# An antibody Fv against the ADP-ribose pyrophosphatase YjhB

The starting design was an antibody Fv seated on an acidic stretch of YjhB, a NUDIX-family ADP-ribose pyrophosphatase from Fodinibius. All structures and binding changes were computed, not measured in the lab.

Target sequence: MESGSIFSHRLRTRVCGLLVRSQKILLTQIYSPAQNALVWMPPGGALKPGETLREALAREFAEETSLEVTVRDLLHINEFIESPFHAIEFFFEVSDPQGEVALGTDPELDEEDQLLRDIQWFPTGDLPEESFSPRSLLAVIRNWENRQSLPISEHK

Starting design: VH: DVQLVESGGGLVQPGGSRKLSCSASGFTISEFNMHWVRQAPEKGLEWVAYIKRVDGDIYYADTVKGRFTISRDDPKNTLFLQMTSLRSEDTAMYYCVRGRRNGKPGGNYFWGQGTTLTVSS VL: DIVMTQATSSVPVTPGESVSISCRSSKSLYAKVNGSKLYWFLQRPGQSPQLLIYRASVRESGVPDRFSGSGSGTAFTLTISRLEAEDVGVYYCMQRWQTRATFGAGTKLELK

Predicted structure:
């Protein structure tokens, strides 16, 4: 039986990496269909069945940025709930990038459906706050030197 | 040979309903994004709706939201457009369109011949 | 939604000449990978549209090299060198930068 006449509500798990070097963080620019707007966020993506969070992050980070990274500690959890969208997002520190930064694509999506638009380094003290997602993560990035002593945020 | 054959058009009164069909052959419909695009008489093209191959998400033009429903029947290799609350401005040739798929041989955009819907009293 | 503007609705043409068709978008169609998300279609008289150009400048398979696309961001041009009689019809630009595609109003090429 076919389906496809209504939006389906799905709970998604996403993992993202915080790569900070020389007081700059690497961000990707995404077109958000839900907001019909561009947002800046750390590189990452959805978990596939059978992957651990760390495996998914390494894969997604490489796909989006062309960098191989070492996944470090979990620093932040964000809960995004705006009907019909529901996601739980895990943010890990990543380090030791290998390779040259180059914006990639999501290999599972057709060209007409690609959401990635740009990739840039931003000073941790001068983030694109009006278009940054999630906003709860800003404090972690602004206080990078104290990142290990900040509480992990939940239910935001 | 790739073919898309639309049917189900014709004359309908304002406020009426109609279901358009698009039979696909030469490819598997679920392996591509599938669209409906319309063209009013002597006017330009207007995108109406599509269904994504990857996750089945559906999107509509604002002009048809709440009135039109796109769907597909994968075993029958057929795309549908259920239309309700029809208005005179819905009068158009309706095209079934297969989206482009990178990396798949023969995965070019492909447009059907269209079926004409006329909404008139 | 992004508005696509084709300012010229009709252009009389003669086989052998070079002609250019313009398209502007109300917002940038830029994407760092794969260029601008702009497509050109040709609808010949009595036929369904066919894709000519994607990514603003890449010819679809089977499209003659007399068709070329250029531009980025918000301003785009389709150029037909050494126009042939079979090139008459209506040319549409389309954006897929947003999830909901939009078309320009079309530019008709007609034999003089």
């Amino acid at each position: 039986m076919e389906s496809g006449s209504i939006f389906s509500h799905r709970l998604r798990t996403r993992v993202c990496g915080l790569l900070v070097r020389s007081q700059k963080i690497l961000l990707t620019q995404i077109y958000s269909p839900a907001q019909n707007a561009l947002v800046w966020m750390p590189p990452g993506g959805a978990l596939k069945p059978g992957e651990t969070l760390r495996e998914a992050l390494a894969r997604e980070f490489a796909e989006e940025t062309s960098l191989e990274v070492t996944v470090r500690d979990l620093l932040h959890i964000n809960e995004f709930i705006e009907s019909p969208f529901h996601a739980i997002e895990f943010f890990f520190e990543v380090s030791d990038p290998q390779g040259e930064v180059a914006l990639g694509t999501d290999p599972e999506l057709d060209e007409e459906d690609q959401l990635l638009r740009d990739i840039q380094w931003f000073p941790t003290g001068d983030l694109p706050e009006e278009s940054f997602s999630p906003r709860s993560l800003l404090a972690v990035i602004r206080n990078w030197e104290n990142r290990q002593s900040l509480p992990i945020s939940e239910h935001k | 040979d790739v073919q898309l054959v639309e049917s189900g058009g014709g004359l309908v009164q304002p406020g009426g309903s109609r279901k358009l069909s698009c039979s696909a052959s030469g490819f598997t419909i679920s392996e591509f994004n599938m669209h409906w695009v319309r063209q009013a008489p002597e006017k330009g093209l207007e995108w109406v709706a599509y269904i994504k191959r990857v996750d089945g998400d559906i999107y509509y033009a604002d002009t048809v939201k709440g009135r039109f429903t796109i769907s597909r029947d994968d075993p029958k290799n057929t795309l549908f457009l259920q239309m309700t609350s029809l208005r005179s401005e819905d009068t158009a040739m309706y095209y079934c369109v297969r989206g482009r798929r990178n990396g798949k041989p023969g995965g070019n955009y492909f447009w059907g011949q269209g079926t004409t819907l006329t909404v008139s009293s | 939604d992004i508005v696509m503007t084709q300012a010229t609705s009709s252009v009389p043409v003669t086989p052998g000449e070079s002609v250019s068709i313009s398209c502007r978008s109300s917002k940038s169609l830029y994407a760092k990978v794969n260029g601008s998300k702009l497509y050109w279609f040709l609808q010949r008289p009595g036929q369904s549209p066919q894709l000519l150009i994607y990514r603003a400048s890449v010819r679809e398979s089977g499209v003659p090299d007399r068709f070329s696309g250029s531009g980025s961001g918000t301003a785009f041009t389709l150029t037909i060198s050494r126009l042939e009689a079979e090139d008459v019809g209506v040319y549409y630009c389309m954006q897929r930068w947003q999830t909901r595609a939009t078309f320009g109003a079309g530019t008709k090429l007609e034999l003089k």

Residues are numbered sequentially along each chain, not by an antibody convention. Both chains converged on target E112 and D113, heavy-chain N33, H35 and Y50 through hydrogen bonds and light-chain R96 through salt bridges. Nearby, heavy-chain R53 paired with target D110, and light-chain R55 with target E111. Light-chain CDR-L1 and CDR-L3 also covered target Y31, L103, R117 and D118. Each new design was made from the best design so far.

## 1. Light-chain A31D/R55Y

Light-chain A31 in CDR-L1 grazed target R117, while R55 in CDR-L2 lay against target E111 in a salt bridge. Swapping them for aspartate and tyrosine brought a large predicted loss.

No reliable pose emerged. Removing a cation and adding an anion probably suited the acidic site poorly, though neither swap was tested alone.

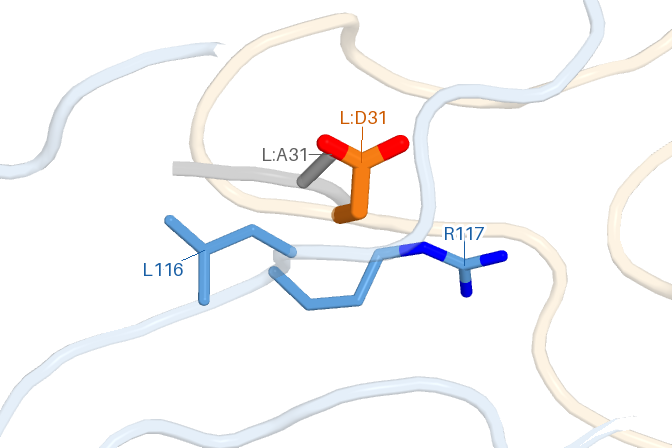
Light-chain A31D near target L116 and R117, with the old side chain gray, the new one orange and target residues blue. In every panel, a dashed line is a polar contact in that particular model; only those that persist from model to model count as bonds in the text.

## 2. Light-chain R96Y

Tyrosine replaced light-chain R96 in CDR-L3, which had formed salt bridges with target E112 and D113 and a hydrogen bond to the E112 backbone. Predicted binding was far weaker.

The Fv could not be placed with confidence. A neutral phenol cannot balance two neighboring carboxylates, so the loss of arginine's charge was the likely cause.

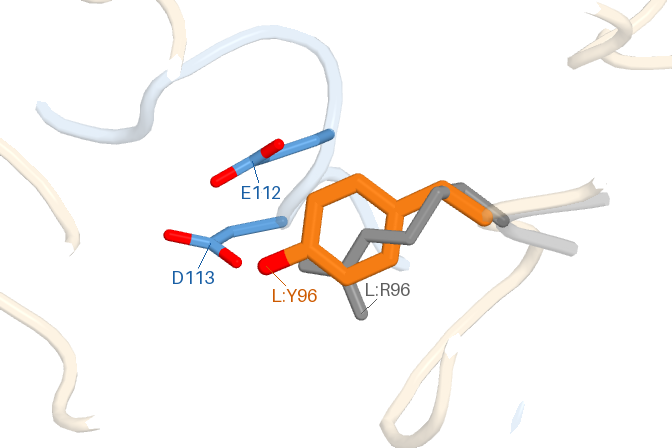
Light-chain R96Y, laid onto the earlier pose, with target E112 and D113.

## 3. Light-chain Y39N

Light-chain Y39 in CDR-L1, in only marginal contact with target E112, became asparagine. The swap was expected to hurt badly.

The pose was uncertain, and so faint an original contact did not explain the result. The ring may have supported neighboring loops in a way that a small amide could not.

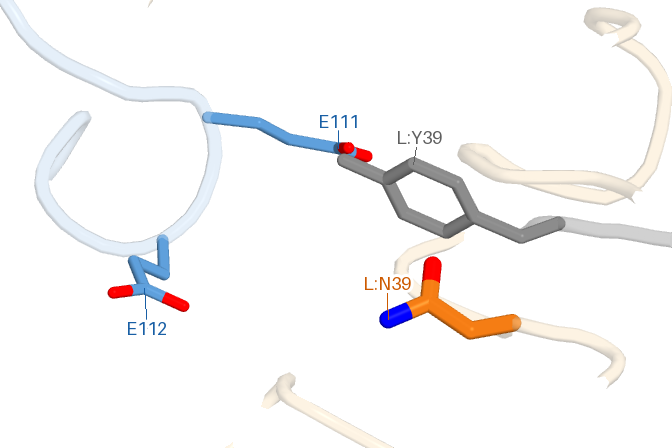
Light-chain Y39N beside target E111 and E112.

## 4. Light-chain V33K/Q98E

Light-chain V33 in CDR-L1 rested on target L103 and T105, and Q98 in CDR-L3 lay against target Y31 while hydrogen-bonding to target N36. Lysine and glutamate in their places gave a predicted gain, and both were carried forward.

The new residues kept the same packing partners, without the bond to target N36. Heavy-chain Y59 now met target P33, and the light-chain T99 backbone bonded to target Y31, while heavy-chain N102 lost its bond to target E111. The benefit may have come from this wider settling and could not be assigned to either swap.

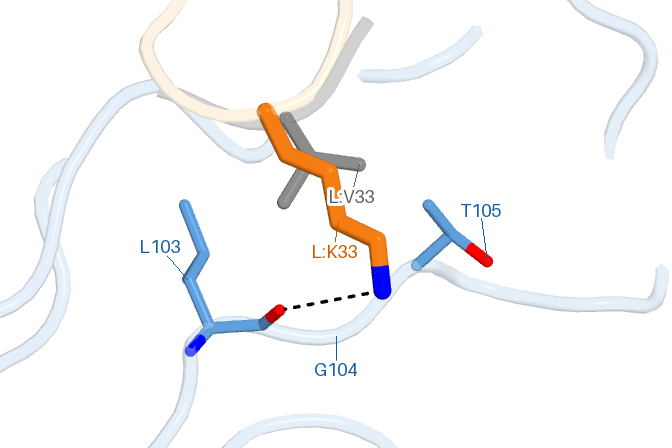
Light-chain V33K with target L103, G104 and T105.

## 5. Heavy-chain N33V / light-chain T99F

Valine replaced heavy-chain N33 in CDR-H1, a hydrogen-bond partner of target E112 and D113. Phenylalanine replaced light-chain T99 in CDR-L3, whose backbone bonded to target Y31. Together they were predicted to diminish binding sharply.

The phenylalanine kept the backbone bond and spread across target Y31, P33, D113 and L115, and new salt bridges formed elsewhere. The valine merely leaned on target D110. Losing hydrogen bonds to the central carboxylates plausibly outweighed the added contacts, although the bulky ring may have carried its own cost.

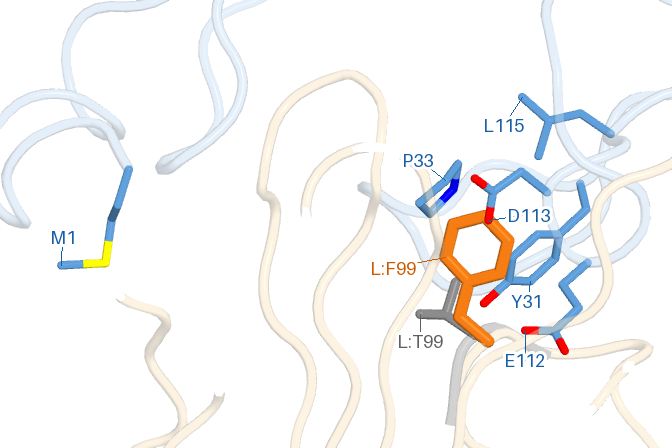
Light-chain T99F among target Y31, P33, D113 and L115.

## 6. Light-chain K33E/W97I

Light-chain K33, lying on target L103 and T105, became glutamate. Light-chain W97 in CDR-L3, which covered target Y31 and L38 and bonded through its backbone to target R117, became isoleucine. A large predicted loss followed.

There was no dependable pose to inspect. Charge reversal near an acidic surface, loss of the broad indole ring, or both could have been responsible.

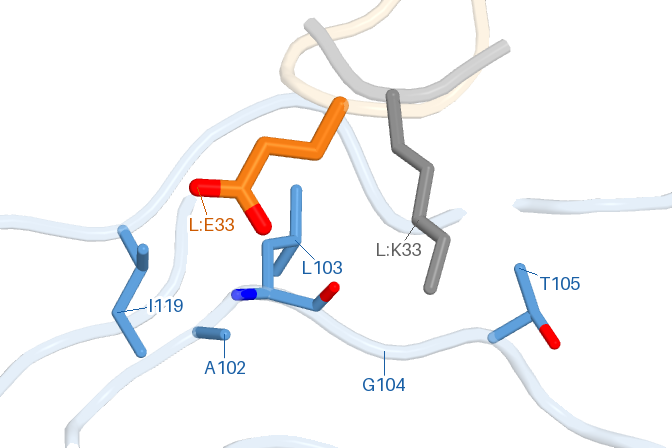
Light-chain K33E, laid onto the earlier pose, near target L103, G104 and T105.

## 7. Heavy-chain N33R/V54G

Arginine took over from heavy-chain N33 at target E112 and D113, and glycine removed the V54 side chain in CDR-H2 that touched target L109. Predicted binding was weaker than for the best design so far.

The arginine formed salt bridges with both acids, but the glycine had no lasting contact and the pose shifted. Heavy-chain H35 lost its hydrogen bond to target E112, and heavy-chain Y50 its bond to target D113. The longer side chain may have displaced its neighbors despite its complementary charge.

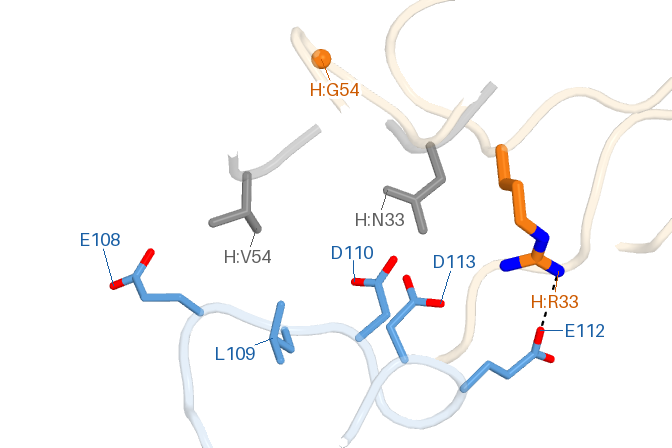
Heavy-chain N33R/V54G with target L109, D110, E112 and D113.

## 8. Heavy-chain D55A

Heavy-chain D55 in CDR-H2, which only brushed target F7 and R12, was trimmed to alanine. This was expected to hurt binding.

The alanine scarcely reached target R10, while heavy-chain R53 and V54 lost their packing against target D110 and L109, respectively. The aspartate may therefore have helped to position its loop.

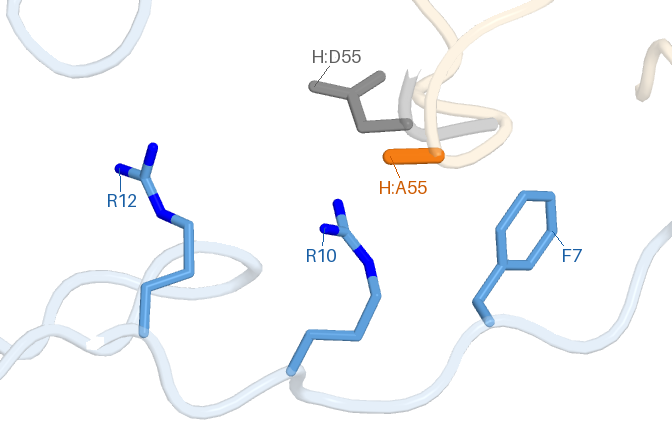
Heavy-chain D55A near target F7, R10 and R12.

## 9. Heavy-chain K52R

Heavy-chain K52 in CDR-H2, which sat against target D113, was exchanged for arginine. Predicted binding was essentially unchanged, and the swap was not carried forward.

The arginine made the same contact, suggesting that either long cationic side chain could serve here.

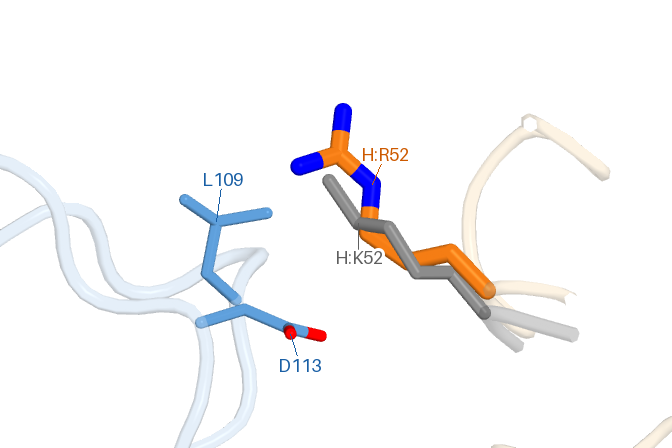
Heavy-chain K52R beside target L109 and D113.

## 10. Heavy-chain R53Y

Heavy-chain R53 in CDR-H2 held target D110 in a salt bridge and hydrogen-bonded to the backbone of target E108. Tyrosine in its place was predicted to diminish binding.

The ring only skimmed the acidic stretch, and heavy-chain H35 lost its bond to target E112. Arginine's guanidinium group can engage a carboxylate and a backbone carbonyl at once, a double role that tyrosine apparently could not fill.

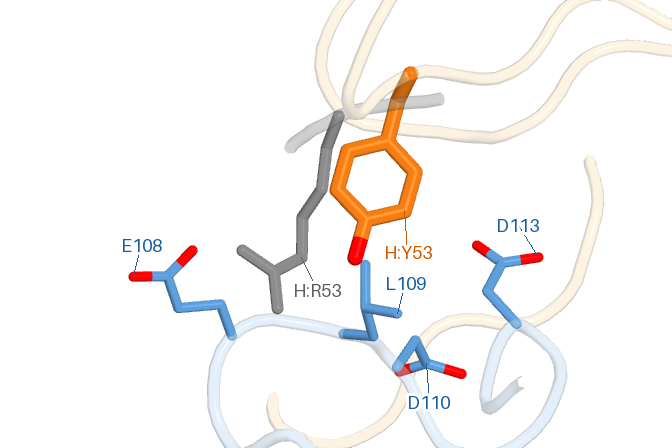
Heavy-chain R53Y with target E108, L109, D110 and D113.

## 11. Heavy-chain D57E / light-chain R100P

Heavy-chain D57 in CDR-H2, paired with target R12, was lengthened to glutamate. Light-chain R100 in CDR-L3, which had no persistent target contact, became proline. The predicted loss was large.

The glutamate kept the salt bridge and the proline gained no partner, so the contacts offered no explanation. Proline might have distorted the loop carrying light-chain R96, or the lost positive charge might have mattered at a distance.

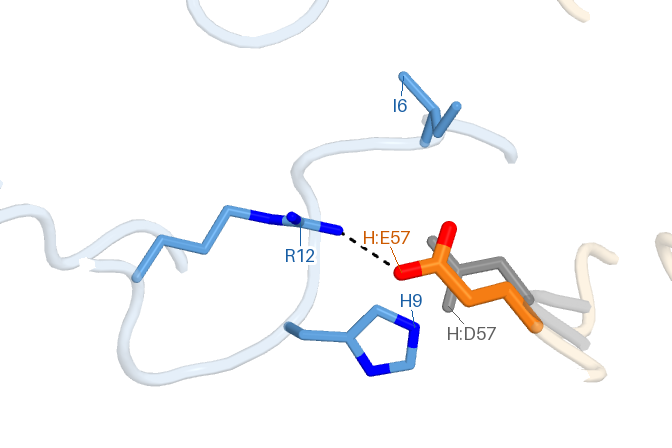
Heavy-chain D57E near target I6, H9 and R12, with the old binder laid onto the new pose.

## 12. Light-chain K32S/W97D

Light-chain K32 in CDR-L1 touched target L103, shared a backbone hydrogen bond with target R117 and formed a salt bridge with target D118. It became serine, while light-chain W97, over target Y31 and L38, became aspartate. The pair was expected to hurt.

The aspartate kept the backbone bond from position 97 to target R117 and added a salt bridge, but the serine only grazed target E111. The pose moved, costing heavy-chain hydrogen bonds to target E108 and E112. The new ion pair seemingly could not repay these losses.

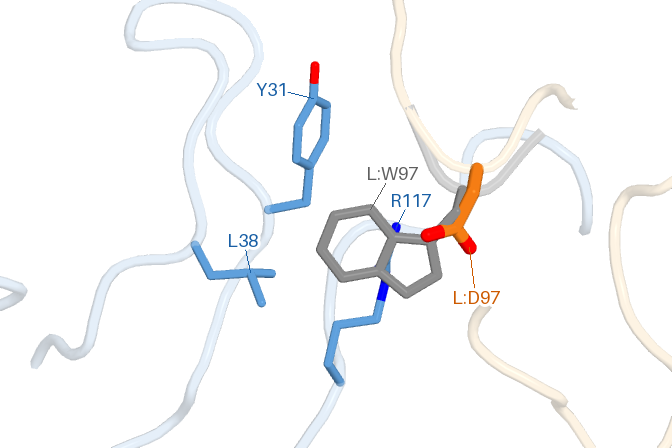
Light-chain W97D with target Y31, L38 and R117.

## 13. Heavy-chain N33K/Y59R

Lysine replaced heavy-chain N33 at target E112 and D113, and arginine replaced Y59 in CDR-H2, which rested on target P33. Predicted binding was weaker.

The lysine paired with both acids, and the arginine bonded to the backbone of target P33. As in design 7, however, the pose shifted and heavy-chain H35 and Y50 lost their hydrogen bonds. The recurrence suggested that a long cation fitted poorly at heavy-chain position 33, though both designs carried a second swap.

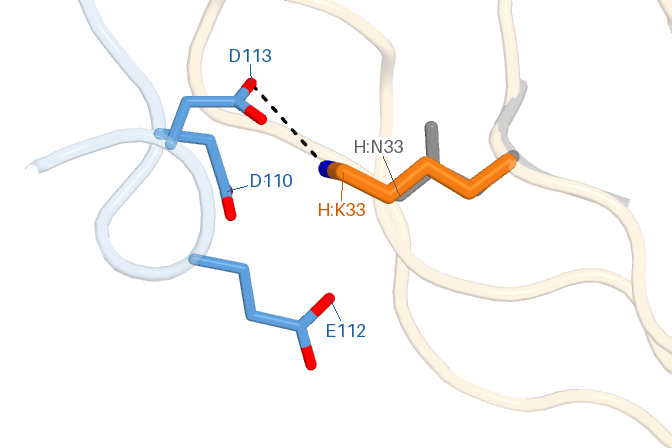
Heavy-chain N33K near target D110, E112 and D113, with the old binder laid onto the new pose.

## 14. Light-chain K37F

Light-chain K37 in CDR-L1 hydrogen-bonded to the backbone of target E111 and lay alongside target R117. Phenylalanine here was predicted to boost binding, and this became the best design so far.

The ring gave up the hydrogen bond and settled against target Q114 and R117, while light-chain N34 gained a bond to the backbone of target L116. The swap probably relieved repulsion between two cations and offered the target arginine a flat surface to lie on.

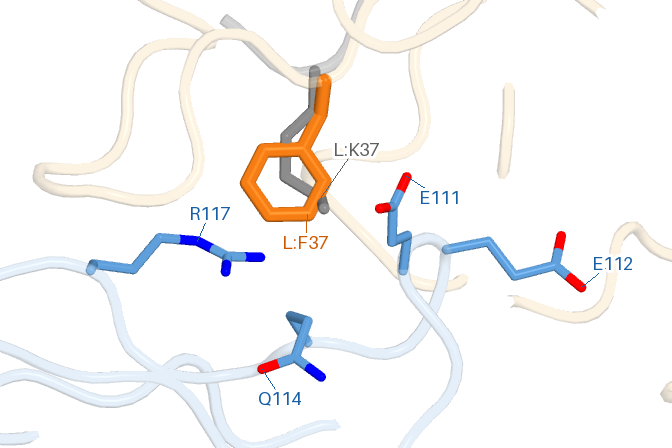
Light-chain K37F among target E111, E112, Q114 and R117.

## 15. Heavy-chain K52R / light-chain W97Q

Heavy-chain K52, against target D113, again became arginine. Glutamine replaced light-chain W97, which by now touched target L38 and R117 and retained its backbone bond to the latter. The combination was expected to help, and both swaps were kept.

The arginine stayed on target D113. The glutamine preserved the backbone bond and packing with target R117 and added a side-chain hydrogen bond to it, while heavy-chain D55 gained a salt bridge with target R10. Since heavy-chain K52R had been neutral in design 9, the glutamine was the likelier contributor, though it was never tested alone.

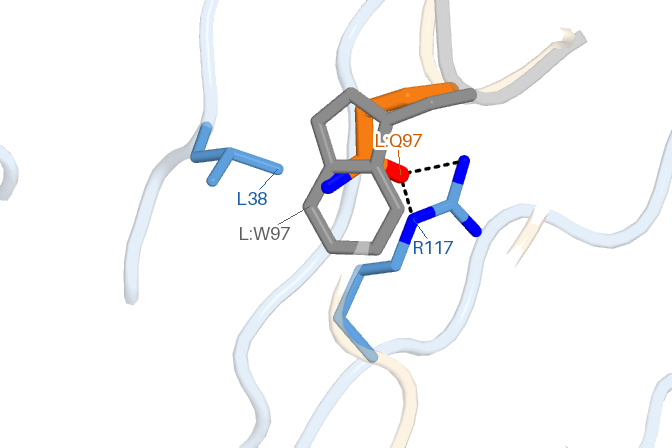
Light-chain W97Q beside target L38 and R117.

## 16. Heavy-chain N33Y/D57Y

Tyrosines replaced heavy-chain N33, still hydrogen-bonded to target E112 and D113, and heavy-chain D57, now in glancing contact with target R10. Predicted binding was much weaker.

No trustworthy pose was found. Crowding at heavy-chain position 33 would fit the lysine and arginine results, but the second tyrosine could also have contributed.

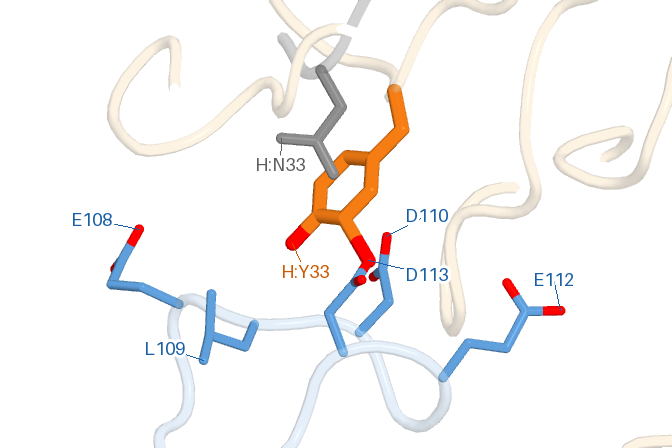
Heavy-chain N33Y with target D110, E112 and D113.

## The final design and what the target favored

Design 15 was the best overall, with predicted binding far stronger than at the start and a confidently modelled interface. It carried heavy-chain K52R and light-chain V33K/K37F/W97Q/Q98E.

Final design: VH: DVQLVESGGGLVQPGGSRKLSCSASGFTISEFNMHWVRQAPEKGLEWVAYIRRVDGDIYYADTVKGRFTISRDDPKNTLFLQMTSLRSEDTAMYYCVRGRRNGKPGGNYFWGQGTTLTVSS VL: DIVMTQATSSVPVTPGESVSISCRSSKSLYAKKNGSFLYWFLQRPGQSPQLLIYRASVRESGVPDRFSGSGSGTAFTLTISRLEAEDVGVYYCMQRQETRATFGAGTKLELK

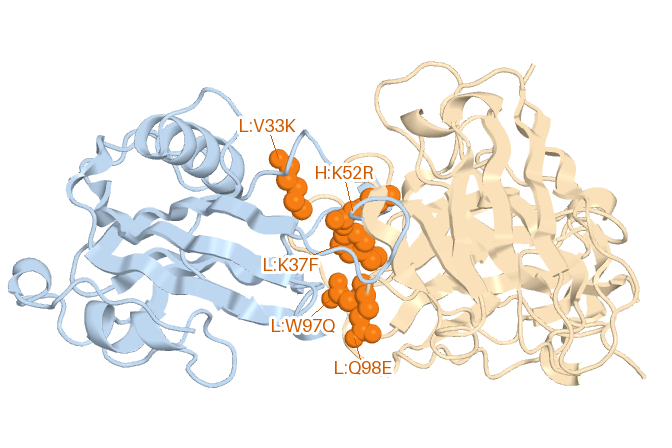
The whole final complex, with the target pale blue, the binder pale orange and side chains that differ from the start as orange spheres.

The predictions favored arginines around the target's acidic run: heavy-chain R53 at D110, light-chain R55 at E111 and light-chain R96 at E112 and D113, with either lysine or arginine at heavy-chain position 52. At the center they favored hydrogen bonds from heavy-chain N33, H35 and Y50. Every design that replaced that compact asparagine fared worse, although always alongside another swap.

Around target R117, the preference was for neutral partners, an aromatic ring at light-chain position 37 and probably an amide at 97. Light-chain lysines 32 and 33 covered the adjoining target D118 and L103 to T105.

The predictions argued against trading the salt-bridging arginines for tyrosine, against adding ion pairs at the expense of existing hydrogen bonds, and against treating residues with little direct contact, such as light-chain Y39 and heavy-chain D55, as free to change.